# An antibody Fv against the FeoC-like transcriptional regulator of Kushneria

The starting design was an antibody Fv that lay across helices and adjoining loops of a FeoC-like transcriptional regulator from Kushneria.

Target sequence: MQSLDSLELAILTRLLNTGRHQRVYVKAIEFGVPDVEFTRAIRYLYKRGLIDAIWQEKATCRPLCRLFRRPCFDCCCGRITEHGLNVVMAG

Starting design: VH: QVQLQESGPGLVKPSQTLSLTCSFSGFSSSPSNMDVGWIRQPSGKGLEWLAHIIAPIVIRYNPSLKSRLTISKDTSKNQVSLKITSVTAADTAVYFCARININRMSLYSWGQGTLVTVSS VL: DIQMTQSTSSLSASVGDRVTITCRASQSIRNRLNWYQQKPGKAVKLLIYWASTLQSGVPSRFSGSGSGTDYTLTISSLQQEDFATYFCQQNYNIPWTFGQGTKLEIK

Predicted starting complex, target first:
Amino acid sequence: MQSLDSLELAILTRLLNTGRHQRVYVKAIEFGVPDVEFTRAIRYLYKRGLIDAIWQEKATCRPLCRLFRRPCFDCCCGRITEHGLNVVMAG
Amino acid sequence: QVQLQESGPGLVKPSQTLSLTCSFSGFSSSPSNMDVGWIRQPSGKGLEWLAHIIAPIVIRYNPSLKSRLTISKDTSKNQVSLKITSVTAADTAVYFCARININRMSLYSWGQGTLVTVSS
Amino acid sequence: DIQMTQSTSSLSASVGDRVTITCRASQSIRNRLNWYQQKPGKAVKLLIYWASTLQSGVPSRFSGSGSGTDYTLTISSLQQEDFATYFCQQNYNIPWTFGQGTKLEIK
């Protein structure tokens, strides 16, 4: 489905407000969420083509598991894509 | 210390359109972000989220009511409006507007509510 | 739609008591859960967002916990002004939905 959860929507709205032609700096603390949740949301939006973003990965997120834990990050530089804009505006 | 105040008609007849206004007041001039949600509470019942509008113009409606709802923003008047068409007795409730923190998607500052009764 | 259930509709307690109010979601909501306080004649007040983060200006005797589908609001030492109705609310998916409320009454 195409529905966005509240964190995904918050990130897209934040990027929409700051412009569309260059990446802007965004931090997990802005949303009051753990790094693992910020990382998950950014990766999801990126994989879906809704944002264009770069980040520096750091220590693996908790909890640890045997499934080759994915690194976290607490910030990224990103911008909303045309596809992201269309999804956000279509509601 | 921006405050919200709901205003509405008090009494509306069935099949008419209910129009509600959320007005921003306080000491700051026109806030650039009028991020508002509408919630209602029928007498003795729970809260129901109806719609929100957040900057720049991102709108979401409760899907169960979407065909009857219109939310809009008038920045020159510092107002957010909600319209509900084809009302019935089921639309009788206290209606609240509330400010949204868009980073948290939380309803952090609510108005006092305005009662709307749908009756012949 | 995600159903939010507060299994207790009314709870009696005395000033000074530790009170716990529970909320269950019909599916995992990944900590996208807010708590609100409602008193007659007063504006609804946000207490907790993101399941456990205290809203600015809310007394530290309030705390939230939980994950997945099960969440709790705790008042560590109940004060006279805490007698009110408490609602949980998920903001994980549209429509945002509220629990039915738990009324906290003086014993």

Binder residues are marked HC (heavy chain) or LC (light chain) and numbered sequentially along each chain, without an antibody numbering scheme. Every structure and binding effect described here was computed, not measured.

CDR-H2 rested on target Leu16, Val88 and Gly91, while CDR-H3 reached Ser6, Leu9, Ala10, Glu30 and Phe31. The light chain faced the target's acidic Asp5 and Glu37 and its loop at Val33 and Pro34.

## The heavy-chain loops and the acidic patch

Round 1 changed HC Ile59 to Lys and HC Asn103 to Pro, a pair predicted to be harmless. Either residue at HC 59 only grazed target Gly91. The proline kept target Phe31 but gave up a hydrogen bond to the Glu30 backbone, suggesting that this bond was dispensable.

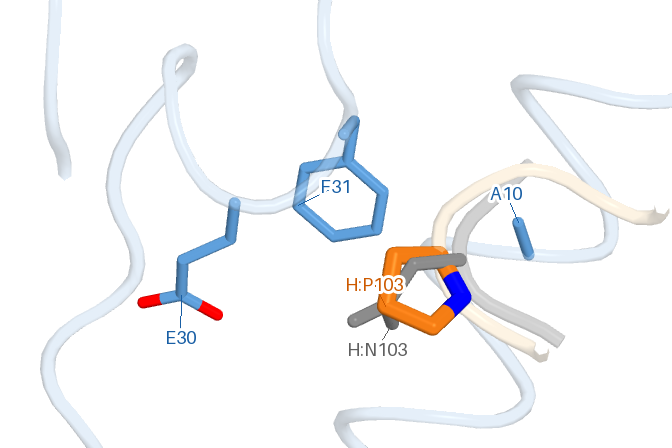
HC Asn103 (gray) to Pro (orange), with target Ala10, Glu30 and Phe31 in blue. In every panel, a dashed line is a polar contact in that particular model; the text goes by what most predictions agree on, which may be fewer bonds.

In round 2, LC Arg32 to Tyr outperformed the start in silico and became the reference, the design to beat. The arginine had formed salt bridges with target Asp5 and Glu37. Tyrosine lay against both, as well as Ser6 and Leu7, and hydrogen-bonded to Glu37 and Arg40. A ring with a polar tip apparently suited this site better than a positive charge.

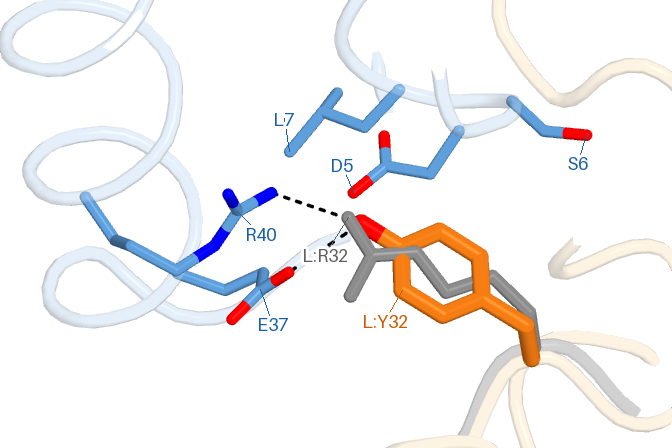
LC Arg32 to Tyr among target Asp5, Ser6, Leu7, Glu37 and Arg40.

Round 3, HC Val58 to Glu with HC Asn103 to Gln, brought a large predicted loss. HC 58 shifted from target Val88 to Leu9, the glutamine lacked the bond to Glu30, and some light-chain packing vanished. A carboxylate among hydrophobic residues may have been costly, though neither mutation was tested alone.

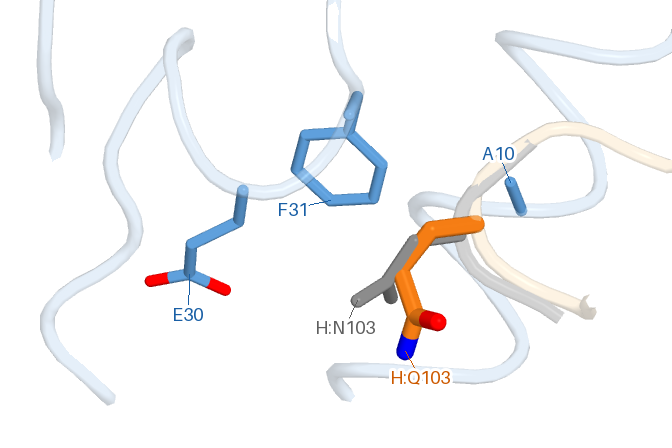
HC Asn103 to Gln beside target Glu30 and Phe31.

HC Arg60 to Thr and LC Trp50 to Leu together underperformed in silico in round 4. Threonine lost the hydrogen bond to the target Val88 backbone. Leucine reached only target Val33, whereas the broad indole had also covered Pro34 and Glu37. Either loss could have contributed.

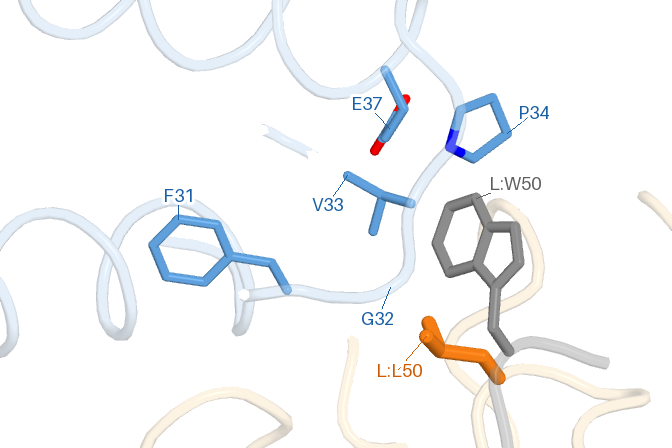
LC Trp50 to Leu near target Val33, Pro34 and Glu37.

## The target's termini and nearby helices

Round 5 changed HC Ile102 to Asn and LC Asn93 to Arg. The predicted effect was positive, and both entered the reference. HC 102 remained peripheral, but LC 93, previously in faint contact, now met target Gln2 and hydrogen-bonded to the Ser3 backbone. Longer reach may have helped, as may a polar residue at the loosely packed HC site.

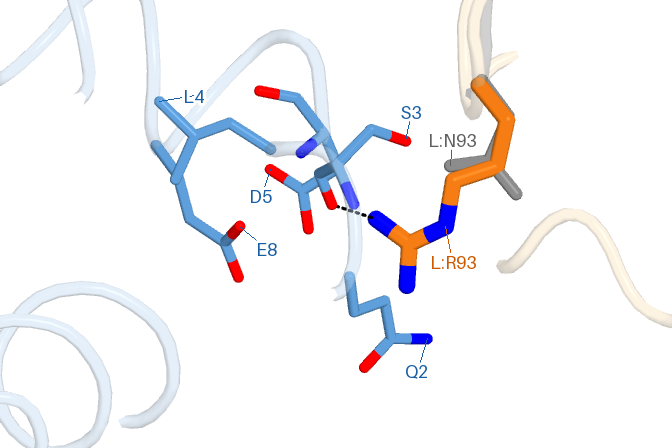
LC Asn93 to Arg beside target Gln2, Ser3, Leu4 and Asp5.

Round 6, HC Arg60 to Pro with HC Asn103 to Tyr, was predicted to be neutral. Hydrogen bonds to target Val88, Glu30 and Ser3 disappeared, while the proline met Met1 and the tyrosine added Arg14. New packing perhaps offset the lost bonds.

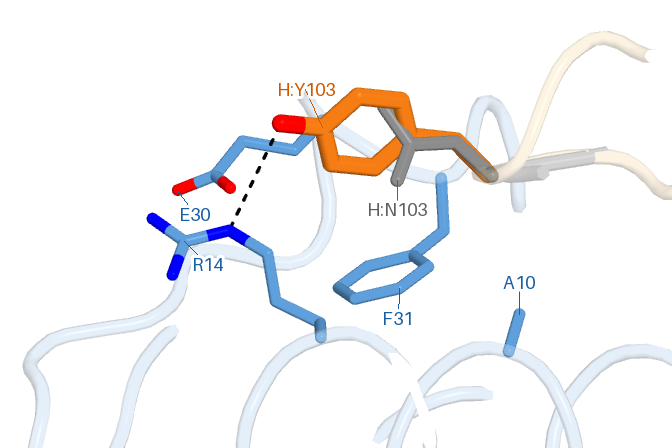
HC Asn103 to Tyr with target Arg14, Glu30 and Phe31.

HC Pro56 to Gly, alone in round 7, made no clear predicted difference. Proline had only brushed target Asn17 in the reference, and glycine made no lasting contact, so little seemed to be at stake.

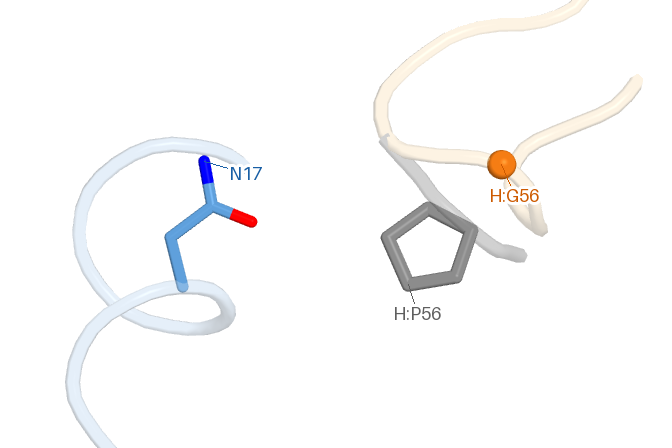
HC Pro56 to Gly near target Asn17.

## The surfaces around target Glu37 and Leu16

In round 8, LC Arg30 to Gln was predicted to be very harmful. The salt bridge to target Glu37 dwindled to a glancing contact. That charge pairing evidently outweighed any repulsion between the arginine and nearby target Arg40.

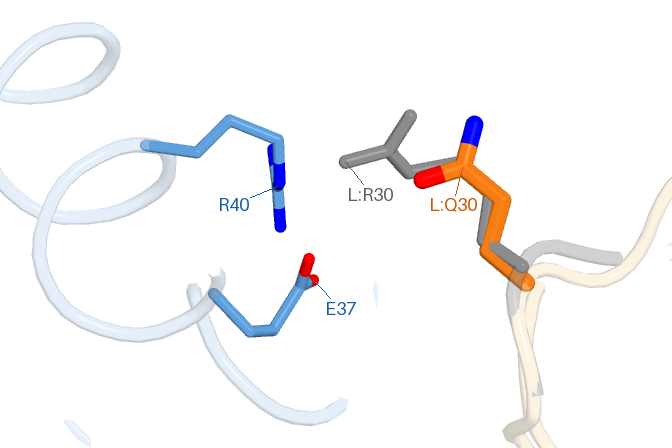
LC Arg30 to Gln with target Glu37 and Arg40.

Round 9 combined LC Trp50 to Lys with LC Arg93 to Glu, and the predicted effect was strongly negative. Lysine did not reproduce the indole's packing on target Val33, Pro34 and Glu37, and glutamate lost the hold on Gln2 and Ser3. The LC Arg30 salt bridge also broke, so the disruption appeared to spread.

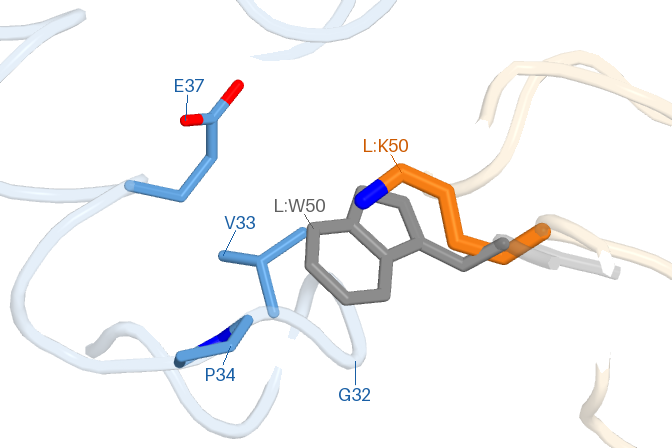
LC Trp50 to Lys near target Val33, Pro34 and Glu37.

HC Ile57 to Phe and HC Asn102 to Tyr roughly matched the reference in silico in round 10. Phenylalanine added target Leu85 to Leu16 and Met89, and tyrosine brought a marginal position against Thr13 and Arg14. The extra contacts did not explain the level result.

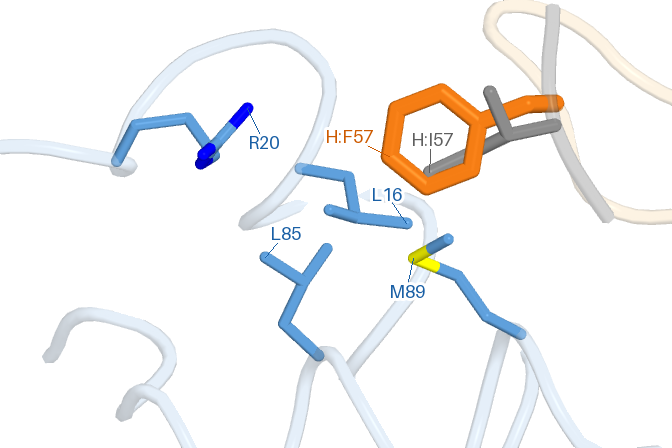
HC Ile57 to Phe among target Leu16, Leu85 and Met89.

Round 11, HC Pro56 to Asn with LC Arg30 to Tyr, gave a predicted loss. Neither new residue held steady contact with the target. Since the proline had touched so little, the missing salt bridge to target Glu37 was the likelier cause.

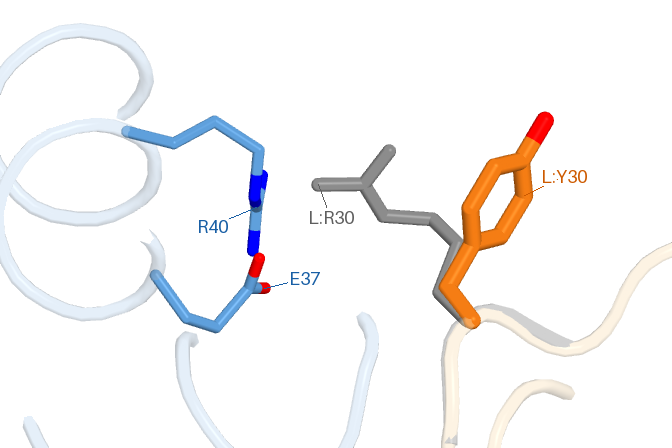
LC Arg30 to Tyr with target Glu37 and Arg40.

In round 12, HC Arg60 to Asn and LC Arg93 to Lys were predicted to be harmless. Asparagine stayed against target Gly91 without bonding to Val88. Lysine let go of target Gln2 but kept the Ser3 backbone bond, plausibly because it too is a long, positively charged donor.

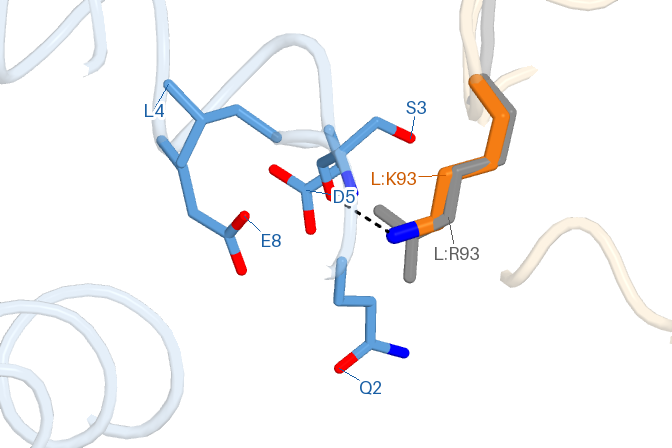
LC Arg93 to Lys beside target Gln2 and Ser3.

Round 13 changed HC Ala55 to Ile and HC Ile57 to Gln, with a neutral predicted effect. HC 55 still skimmed target Thr13 and Asn17, while glutamine gave up close packing on Leu16 and Met89. As in round 10, the extent of contact at HC 57 seemed to matter little.

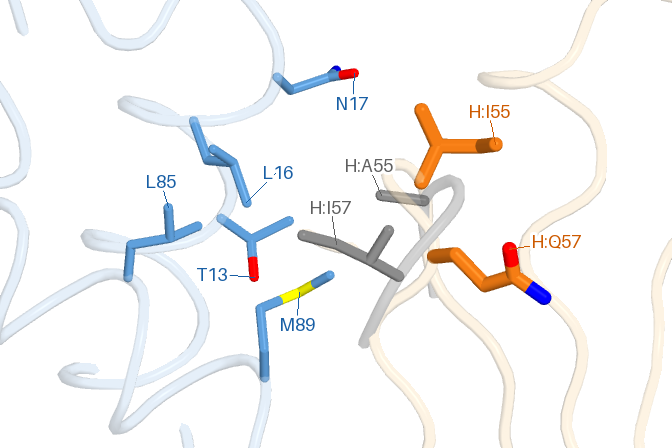
HC Ile57 to Gln and HC Ala55 to Ile near target Thr13, Leu16, Asn17 and Met89.

HC Asn103 to Trp with LC Arg30 to Tyr greatly underperformed in silico in round 14. The variant could not be placed reliably on the target, leaving its contacts unknown. Removing the arginine that paired with target Glu37 probably contributed, and the bulky tryptophan may have added strain.

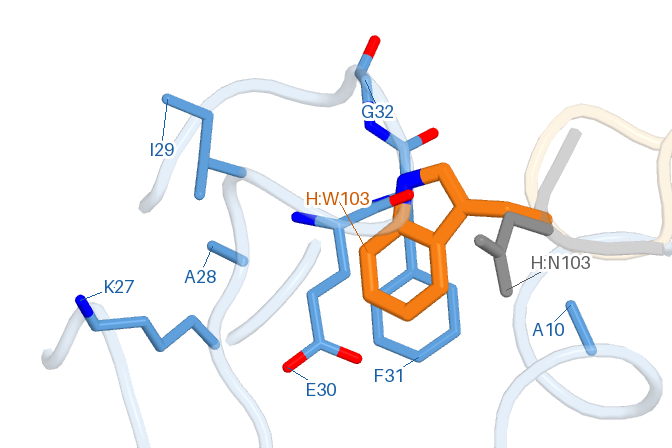
HC Asn103 to Trp, overlaid on the reference pose, near target Ala10, Glu30 and Phe31.

## CDR-H2 along target Leu9, Thr13 and Val88

Round 15, HC Ala55 to Phe with HC Pro56 to Leu, produced neither a predicted gain nor a loss. Phenylalanine settled on target Thr13 and Leu16, where alanine had made little contact, and leucine lost the faint touch on Asn17. This edge appeared to tolerate bulk without rewarding it.

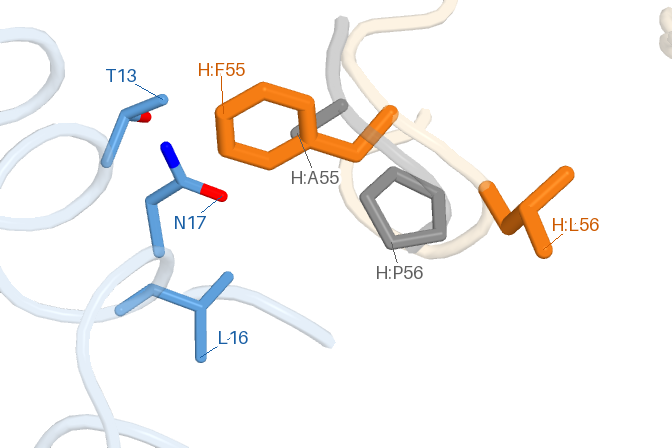
HC Ala55 to Phe and HC Pro56 to Leu near target Thr13, Leu16 and Asn17.

In round 16, HC Pro56 to Gly and HC Arg60 to His were predicted to be helpful, and both were carried forward. Histidine retained arginine's bond to the target Val88 backbone and its contact with Gly91, and added packing on Leu9. Neighboring HC residues gained contacts, although LC bonds to target Arg40 and Ser3 lapsed. Glycine, again out of contact, had been neutral alone, which pointed to the compact histidine ring, possibly aided by a more flexible loop.

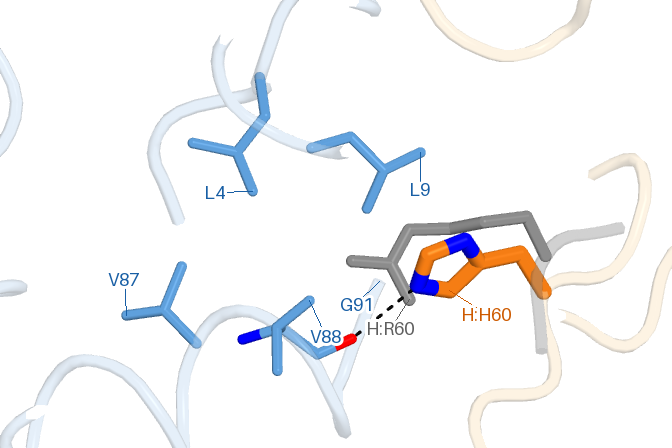
HC Arg60 to His among target Leu9, Val88 and Gly91.

Round 17 changed HC Ala55 to Gln and HC Arg104 to Asp and left the prediction about level. Glutamine kept target Thr13 and added a hydrogen bond to Asn17, while HC Val58 lost target Met89. HC 104 stayed at the fringe, which may explain why charge reversal was tolerated.

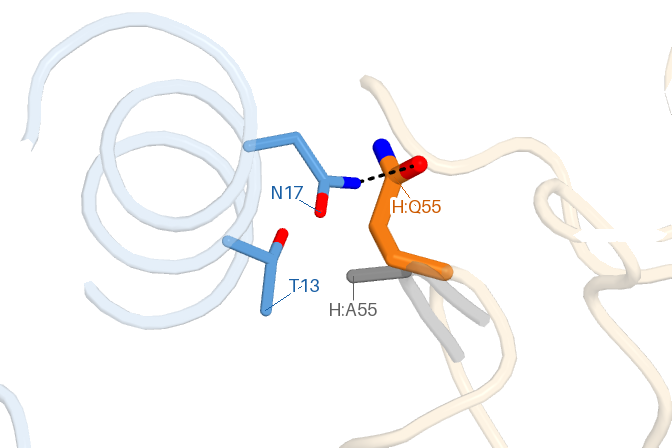
HC Ala55 to Gln beside target Thr13 and Asn17.

For HC His60 to Phe with HC Asn102 to Phe, in round 18, the predicted effect was negative. HC Phe60 kept target Leu9 and Gly91, but its ring could not hydrogen-bond to Val88. The formerly marginal HC 102 pressed on target Leu9, Ala10 and Thr13, while HC Ala55 and Val58 lost packing. Earlier variants had tolerated losing the Val88 bond, so crowding may also have mattered.

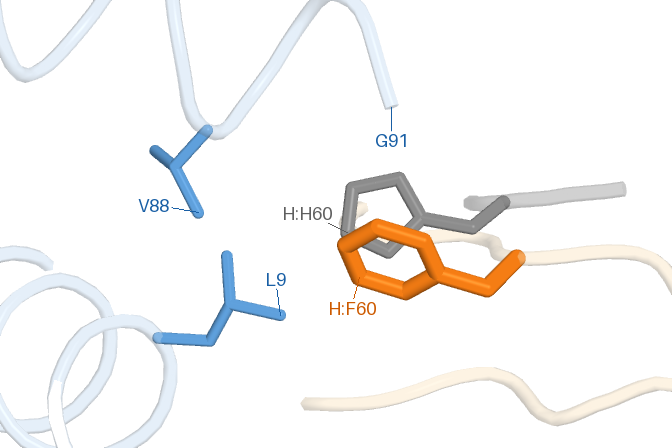
HC His60 to Phe with target Leu9, Val88 and Gly91.

## The interface as a whole

The best design of the series came from round 16 and carried LC Tyr32, LC Arg93, HC Gly56, HC His60 and HC Asn102. It far outperformed the start in silico, with a confidently modelled interface.

Final design: VH: QVQLQESGPGLVKPSQTLSLTCSFSGFSSSPSNMDVGWIRQPSGKGLEWLAHIIAGIVIHYNPSLKSRLTISKDTSKNQVSLKITSVTAADTAVYFCARINNNRMSLYSWGQGTLVTVSS VL: DIQMTQSTSSLSASVGDRVTITCRASQSIRNYLNWYQQKPGKAVKLLIYWASTLQSGVPSRFSGSGSGTDYTLTISSLQQEDFATYFCQQNYRIPWTFGQGTKLEIK

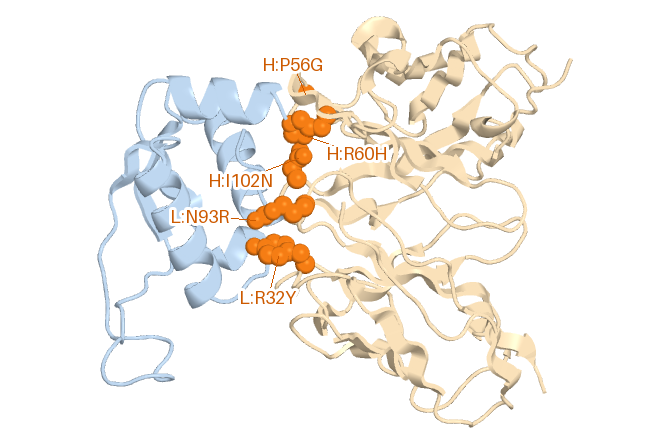
The final complex, with the target pale blue, the binder pale orange and side chains that differ from the start as orange spheres.

The predictions favored a light chain gathered around target Glu37: arginine at LC 30 for the salt bridge, tyrosine at LC 32 for packing and hydrogen bonds, and probably a broad aromatic at LC 50. They also favored a long, positive donor at LC 93 and a histidine at HC 60 that combined packing with a backbone hydrogen bond. HC Met105, LC Asn91 and LC Tyr92 lined the target's N-terminal region but were never varied.

The clearest predicted liability was replacing LC Arg30. Paired mutations also argued, less directly, against shrinking LC Trp50, placing glutamate at HC 58 or LC 93, and putting phenylalanine at both HC 60 and HC 102. HC 55 to 57 accepted varied side chains, but added bulk there brought no predicted gain.